# Mutating an antibody Fv against a YbaB/EbfC family protein

The target was a YbaB/EbfC DNA-binding family protein from Knoellia subterranea.

Target sequence: MVTMSTDLSRLVAQAHAASQWRTEVDRLSGSGEFEGVTVEVTGSGAVSSLDVSDAACADGGRTLSQRIVAAVRAAQDDLAAQIRRSAIVTFGEDSEQVRMATAGGEQRLGRTASVIDTDFVQTGDGPIGANR

Starting Fv, numbered sequentially along each chain: VH: QVQLQESGPGLVEPSGTLSLTCAVSGGSINTRFVWTWVRQTPGTGLEWIGEIYGGVITYYNPSLKSRVTISVDKSKNQFSLKLSSVIAADTAAYYCARGRITEFYFDYWGQGTLVTVSS VL: DIQMTQSPSSLSASVGDRVSITCRASQNVSSIRNWYQQKPGKAPKLLINAGYEPSSGVPSRVSGSGSGTDFTLTISSLQSEDFATYYCQQLFMMLWTFGQGTKVEIK

The two are predicted to dock like this:
Amino acid sequence: MVTMSTDLSRLVAQAHAASQWRTEVDRLSGSGEFEGVTVEVTGSGAVSSLDVSDAACADGGRTLSQRIVAAVRAAQDDLAAQIRRSAIVTFGEDSEQVRMATAGGEQRLGRTASVIDTDFVQTGDGPIGANR
Amino acid sequence: QVQLQESGPGLVEPSGTLSLTCAVSGGSINTRFVWTWVRQTPGTGLEWIGEIYGGVITYYNPSLKSRVTISVDKSKNQFSLKLSSVIAADTAAYYCARGRITEFYFDYWGQGTLVTVSS
Amino acid sequence: DIQMTQSPSSLSASVGDRVSITCRASQNVSSIRNWYQQKPGKAPKLLINAGYEPSSGVPSRVSGSGSGTDFTLTISSLQSEDFATYYCQQLFMMLWTFGQGTKVEIK
């Protein structure tokens, strides 16, 4: 039989862990790069910096706009991946926080390729990319 | 190809601070990766020390948490381990390692460096 | 408090033998479970990751399996390059834990 003291202690510990996790996640930033455009986003997903190389401007405004949108999507995807990992590490794969982190990322930005499309990806990555 | 290389003093006096640096080459330190320290002794085997990602999120082994700091110097493309108040039991081979932020394993490891705690 | 018990602690076998190494967690844990191989003087190398899939470059004779608190590394036909120490690993609640290792010696 579970005692009132045991239930309360467990509930308090869960609330504390959730509060600490939210504080840490709020300090995260996401980063993305696409064809000479670099974007950073805050923990909320808002763009906090945008850097455009001269080369990125060379192909006209329409192309530059596409590069900017792609870099923003990459930065938001990077943020979402960090939040998801933190939730899995902190609360476990099947936690409500992981479900919320996955849903939140999808709401901020639709499914895109991945942040690896904007960085050098070495050939040694394993076959495990199937775990979502 | 990404390579990781540990460096730092091989001998540390008791109660001092163990300080190691992992230099990353063939790739960059960025938010898509998790940067990790692991140590190994014949008696205790492999022991995870902690990790850092996002430049700010740290997780430490509870057994070491009060004495451990892991940090990143992005300008030098390095990450570091500090372990304070060392004792003889901290004598080990120390490895740095990397994982991808979306994966749950360490895909690249340094060669390891032996650190001895002795007077 | 999670304990990882790996068995056997050592074994001797001949080329061509089938060997199995089992790792048991003290509590029901996540599916994030890995196997590493370590040769003398070298860092650990990933063999099997969280889905029981071999890492790139790992021969087909090496496989992982398991359910619940138990998971197993199997080498179906041992080769001379397989002598090494093998470690299991898992992640649970912010803590990576390794088994104590299994030394495989080739006769």

Every structure and binding outcome described here was computed rather than measured.

## Variant 1

VH G99S, VH I101V and VL M94A together increased predicted affinity and were carried forward as the current lead. The smaller VH V101 preserved the packing against target A81, Q82 and R85, while VH S99 added a glancing contact with R85. VL A94 gave up packing against target V89 and T90 but kept its backbone hydrogen bond to V89. The pose shifted, perhaps because shorter side chains let the loops settle better.

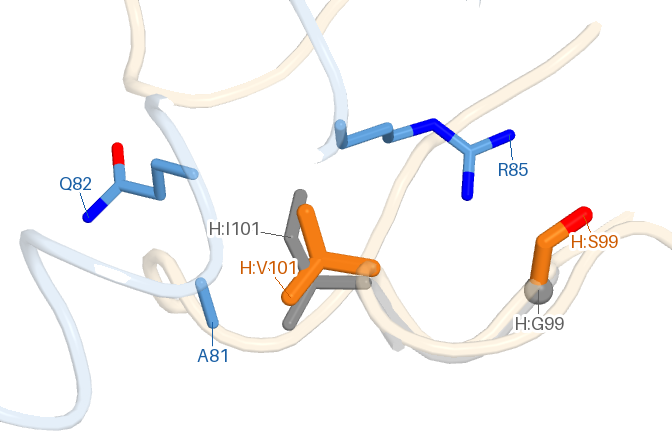
VH I101V and G99S beside target A81, Q82 and R85, with old side chains gray, new ones orange and target residues blue. These views use one predicted model apiece and draw its polar contacts as dashes; a bond that most other predictions lack is treated as absent in the text.

## Variant 2

VH V56A, VH F104P and VL I32F were predicted to destabilize the complex severely. Proline removed the aromatic packing against target R85 and I88, and neighboring VH E103 lost its backbone hydrogen bond to R85, suggesting a distorted CDR-H3. VH A56 only grazed target R27, and VL F32 lay against target I88 instead of E93.

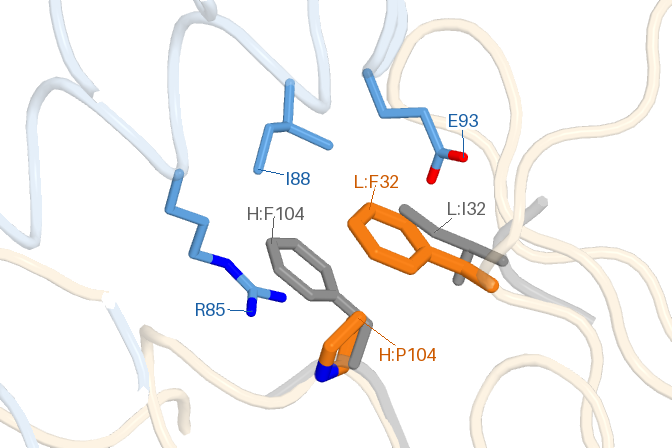
VL I32F and VH F104P near target R85, I88 and E93, with the old binder overlaid on the new pose.

## Variant 3

With VH G54V, VH R100E and VL L91Y, predicted affinity decreased sharply. In the current lead, VH G54 skimmed target L28 and Q82, the VH R100 backbone bonded to target R85, and VL L91 rested on target V89. The variant could not be placed reliably, so its contacts offered no explanation.

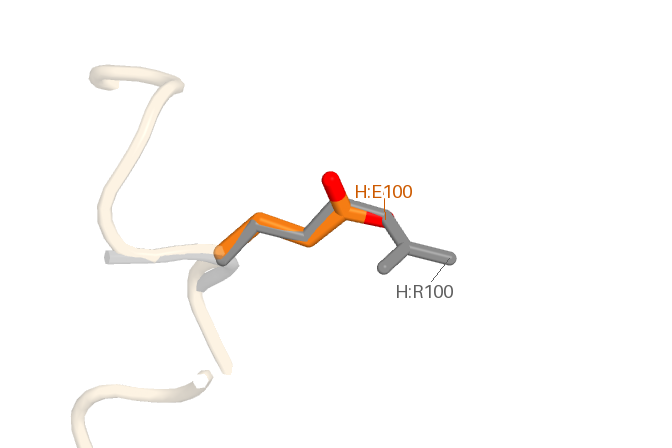
VH R100E overlaid on the earlier design's pose, with no target residue close enough to draw.

## Variant 4

The pair VH T31A and Y59T was expected to hurt binding. Alanine lost threonine's hydrogen bond to target D78 and its packing against Q82. VH T59 no longer reached target S86, V89 or T90, and VL M93 came away from target F91. Any of these losses could have contributed.

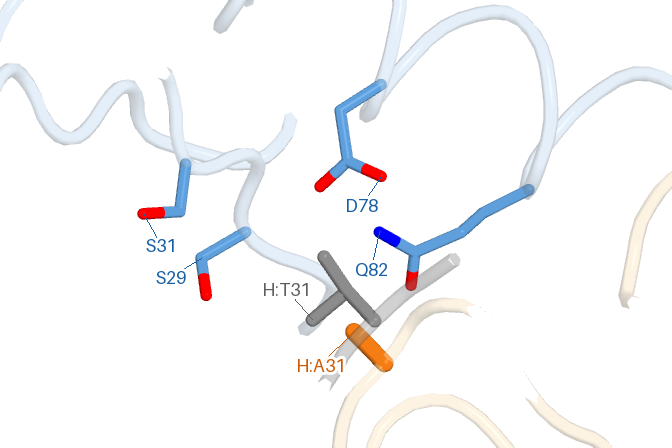
VH T31A with target S29, S31, D78 and Q82.

## Variant 5

VH V56T, VH Y59R and VL S31G left predicted affinity about the same, and the current lead stayed. Arginine reproduced tyrosine's contacts with target S86, V89 and T90 and added a salt bridge to E24. Losses may have offset this: VL G31 lacked the hydrogen bond to target E93, and VH T56 loosened the contact with target R27.

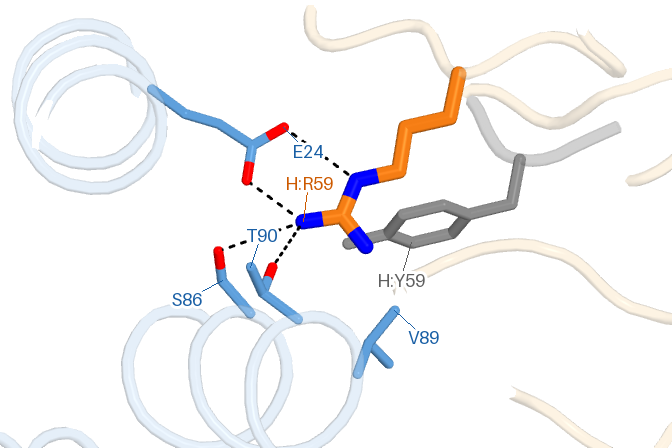
VH Y59R among target E24, S86, V89 and T90.

## Variant 6

Combining VH Y59S and S99V made little difference to predicted binding, and neither was kept. VH S59 lost the contacts with target S86, V89 and T90, while VH V99 still only brushed target R85. The tyrosine's hydrogen bonds therefore seemed dispensable, unless valine compensated in a way the contacts did not show.

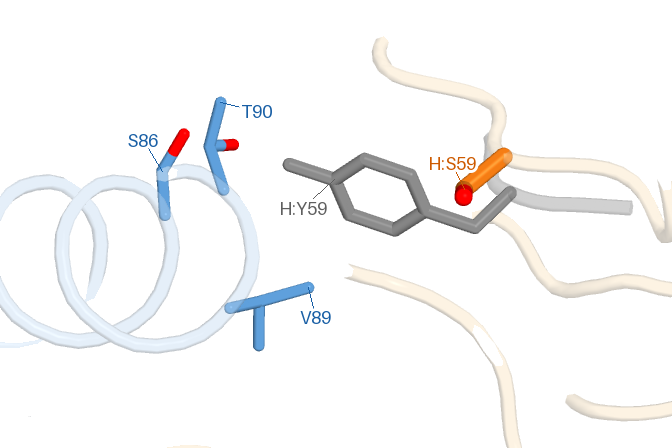
VH Y59S with target S86, V89 and T90.

## Variant 7

VH T31I and G54L produced a large decrease in predicted affinity. Both added packing, isoleucine against target G30, S31 and D78, and leucine against target L28 and Q82. However, the hydrogen bond to D78 disappeared, as did the one from VH Y53 to the target S86 backbone. Covering a carboxylate with hydrocarbon, or replacing a flexible loop glycine, may have outweighed the new contacts.

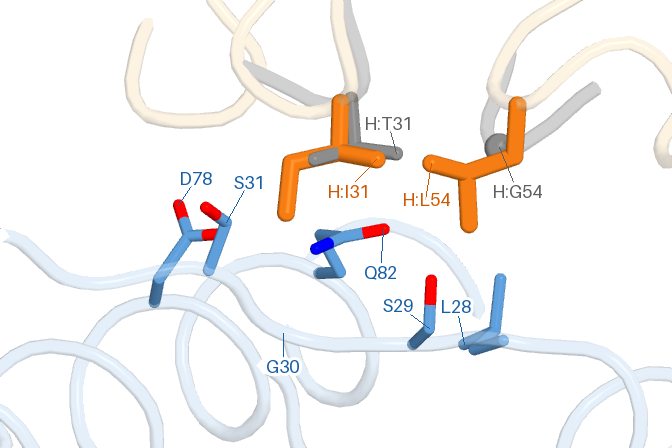
VH T31I and G54L near target L28, G30, S31, D78 and Q82, with the old binder overlaid on the new pose.

## Variant 8

Together, VH R100L, VH V101L and VL S31R were predicted to destabilize the complex. Both leucines retained backbone hydrogen bonds to target R85, and VL R31 exchanged a hydrogen bond to target E93 for a salt bridge with D94. The cost may have come from the altered pose, which removed the packing of VH V56 against target R27 and VL M93 against target F91.

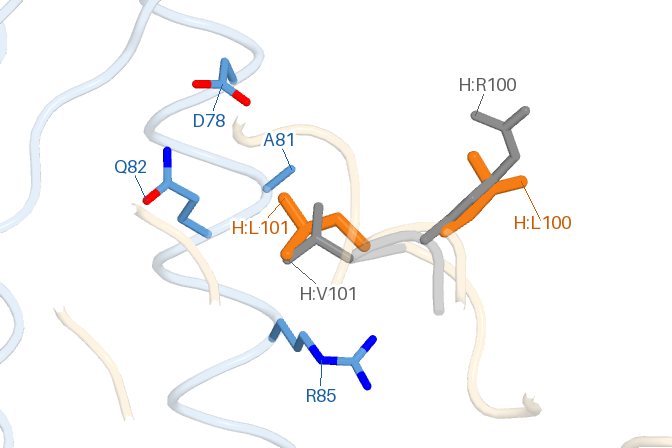
VH V101L and R100L beside target D78, A81, Q82 and R85.

## Variant 9

VH Y53L and VL P54L were predicted to stabilize the complex, and this variant became the current lead. VH L53 gave up tyrosine's hydrogen bond to the target S86 backbone but packed against Q82 as well as R85 and S86. As the pose adjusted, VH I57 reached target V25 and VH S99 hydrogen-bonded to target R85. A compact leucine may have fitted this helix better, although VL L54, which made no steady contact, could have helped indirectly.

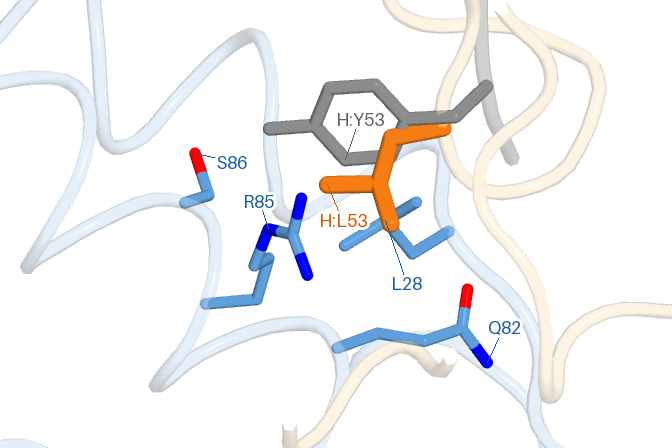
VH Y53L with target L28, Q82, R85 and S86.

## Variant 10

VH T31L with I57E was expected to hurt binding badly. VH I57 had nestled against target E24, V25 and L28. Glutamate gained a hydrogen bond to target S86 but lost that packing and put a negative charge beside E24, probably causing repulsion. VH L31 also lacked the hydrogen bond to target D78.

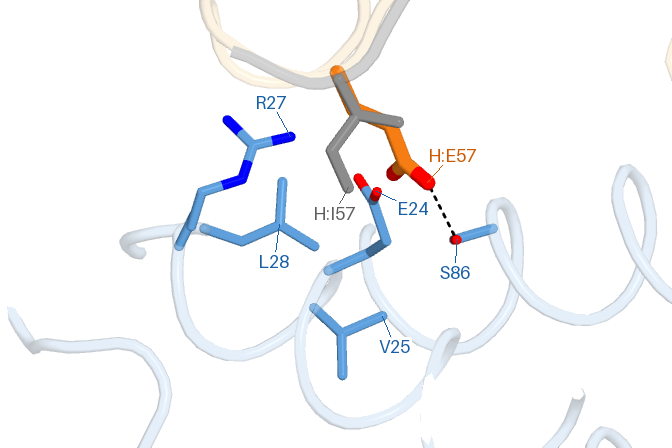
VH I57E among target E24, V25, R27, L28 and S86.

## Variant 11

After VH V34Y and VL S31H, predicted affinity decreased steeply. The mutated residues' own contacts did not explain this: tyrosine still lay against target R85, and histidine kept the hydrogen bonds to target E93. Added bulk may instead have displaced the binder, since VH L53 lost its packing against target R85 and S86.

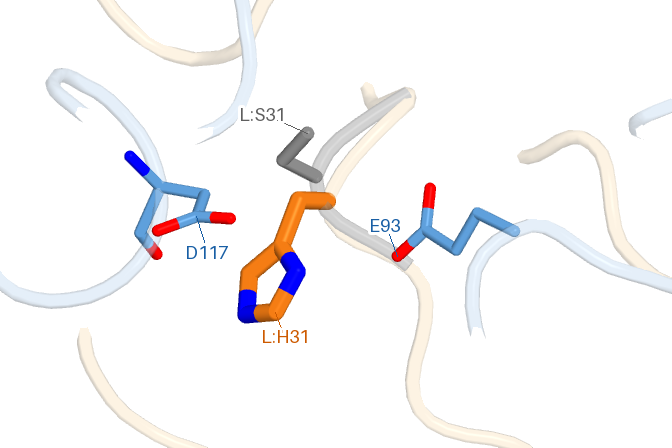
VL S31H near target E93 and D117, with the old binder overlaid on the new pose.

## Variant 12

VH R32H, I57Y and F104D were predicted to destabilize the complex greatly, and no dependable pose emerged. The arginine had bonded to the target S31 backbone, the isoleucine had covered target E24, V25 and L28, and the phenylalanine had rested on target R85 and I88. Aspartate was a plausible culprit because it cannot supply that nonpolar surface, but its effect was not isolated.

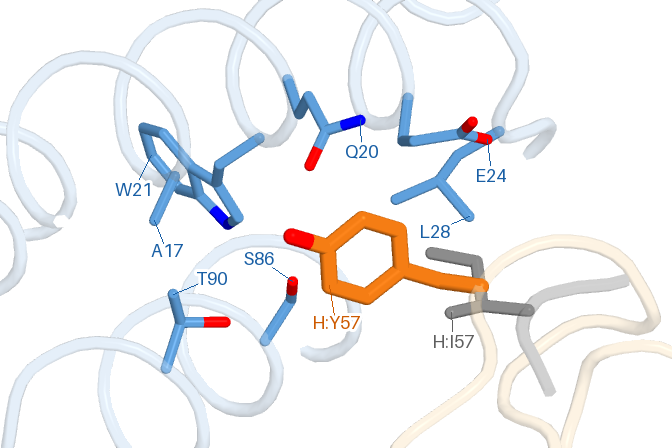
VH I57Y with target residues including W21, E24, L28 and S86.

## Variant 13

Introducing VH G54S, V101A and F104Y decreased predicted affinity. Serine gained a hydrogen bond to target Q82, and tyrosine preserved the packing against R85 and I88. VH A101 kept its backbone bond to target R85 but no longer packed against A81, Q82 or R85, and VH L53 slipped off R85 and S86. Thinner coverage of this helix may explain the decrease.

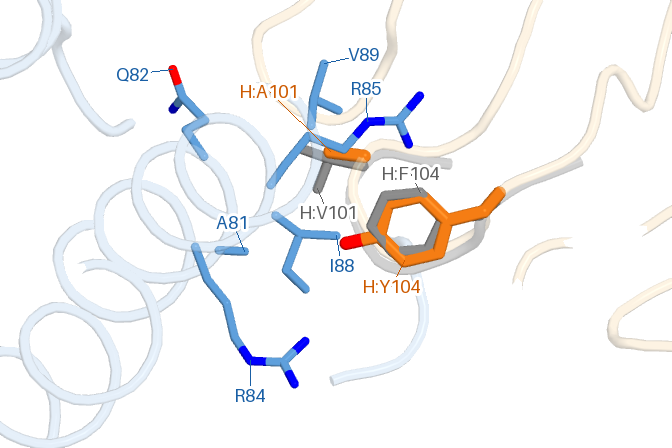
VH V101A and F104Y beside target A81, Q82, R85 and I88.

## Variant 14

VH T31G and V34M were predicted to be roughly neutral and were not adopted. Glycine lost the hydrogen bond to target D78 and the packing against Q82, while flexible methionine maintained contact with target R85. Losing the D78 bond thus seemed insufficient to explain the earlier setbacks involving VH T31.

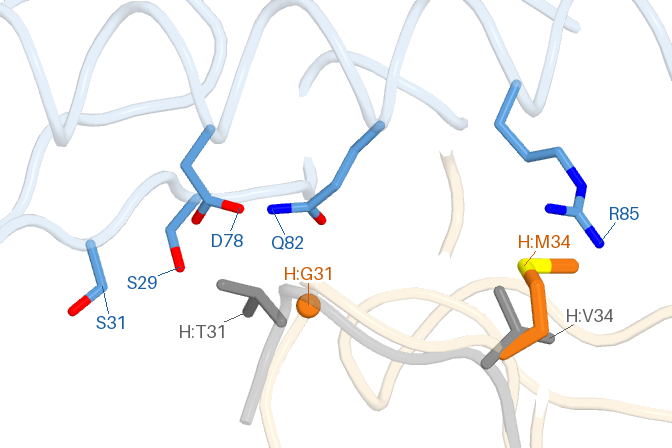
VH T31G and V34M with target S29, S31, D78, Q82 and R85.

## Variant 15

With VH Y59N and VL S30R, predicted affinity held steady, leaving the current lead in place. Asparagine lost the hydrogen bond to target S86 and scarcely reached V89, while arginine formed a salt bridge with target D94. These changes may have canceled, or each may have mattered little.

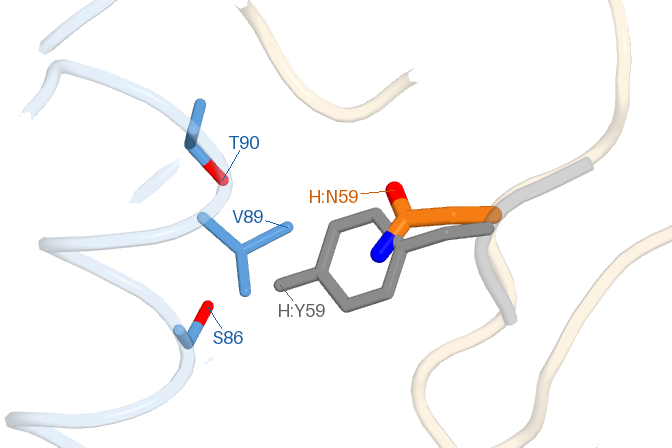
VH Y59N near target S86, V89 and T90.

## Variant 16

VH T31H and T102F were expected neither to help nor to hurt, and were set aside. Histidine hydrogen-bonded to target D78, Q82 and the S29 backbone, and phenylalanine settled against target A81, although VH V101 lost its packing against Q82. The new polar bonds may only have repaid the cost of displacing water.

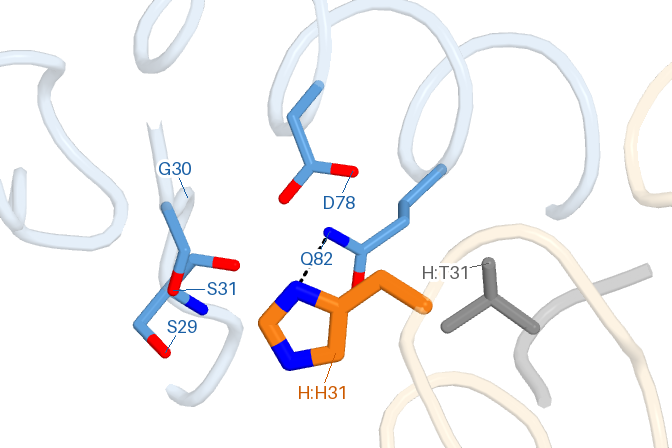
VH T31H among target S29, G30, S31, D78 and Q82.

## Variant 17

VH I57Y and T102Y brought no appreciable change in predicted affinity, so the current lead remained. VH Y57 kept contact with target E24 and traded V25 and L28 for W21 and S86, while VH Y102 leaned on target A81. This tolerance of VH Y57 suggested that VH R32H or F104D had caused the trouble in variant 12.

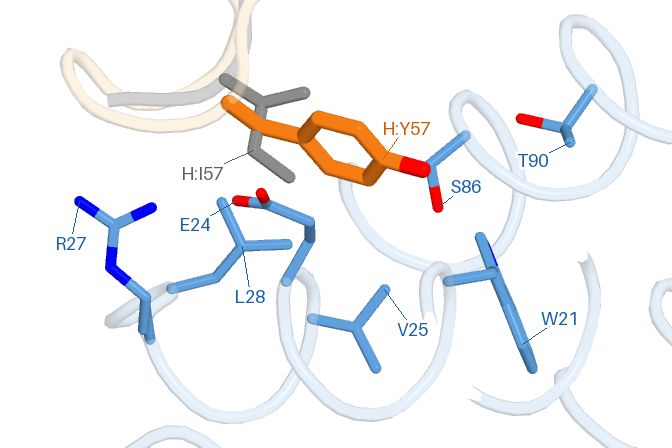
VH I57Y beside target W21, E24, V25, L28 and S86.

## The final design and what the predictions favor

Variant 9 was the best overall, carrying VH Y53L, G99S and I101V with VL P54L and M94A. Its interface was modelled with confidence, and its predicted binding was far better than that of the starting design.

Final sequences: VH: QVQLQESGPGLVEPSGTLSLTCAVSGGSINTRFVWTWVRQTPGTGLEWIGEILGGVITYYNPSLKSRVTISVDKSKNQFSLKLSSVIAADTAAYYCARSRVTEFYFDYWGQGTLVTVSS VL: DIQMTQSPSSLSASVGDRVSITCRASQNVSSIRNWYQQKPGKAPKLLINAGYELSSGVPSRVSGSGSGTDFTLTISSLQSEDFATYYCQQLFMALWTFGQGTKVEIK

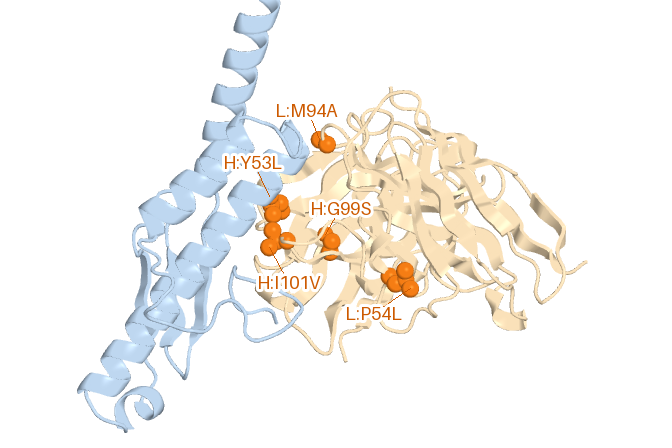
The final complex, with the target pale blue, the binder pale orange and side chains that differ from the start as orange spheres.

The predictions favored an interface centered on target R85, held by hydrogen bonds from VH S99 and the backbones of VH R100, V101 and E103. Around it they favored nonpolar packing: valine at VH 101, leucine at VH 53, phenylalanine at VH 104, and valine or methionine at VH 34.

On one flank, isoleucine or tyrosine at VH 57 suited the surface around target E24, VH V56 covered target R27, and VH R32 bonded to the target S31 backbone. On the other, small polar VL S31 and aliphatic VL I32 met target E93, VL M93 covered target F91, and alanine at VL 94 sufficed for the backbone bond to target V89. VH 31, 59 and 102 accepted varied side chains, and extra contacts there brought no evident gain.

The predictions argued against replacing VH G54, placing an acid beside target E24, removing the ring at VH 104, or introducing tyrosine at VH 34 or bulk at VL 31. Because mutations always came in combination, these preferences for individual positions remain inferences.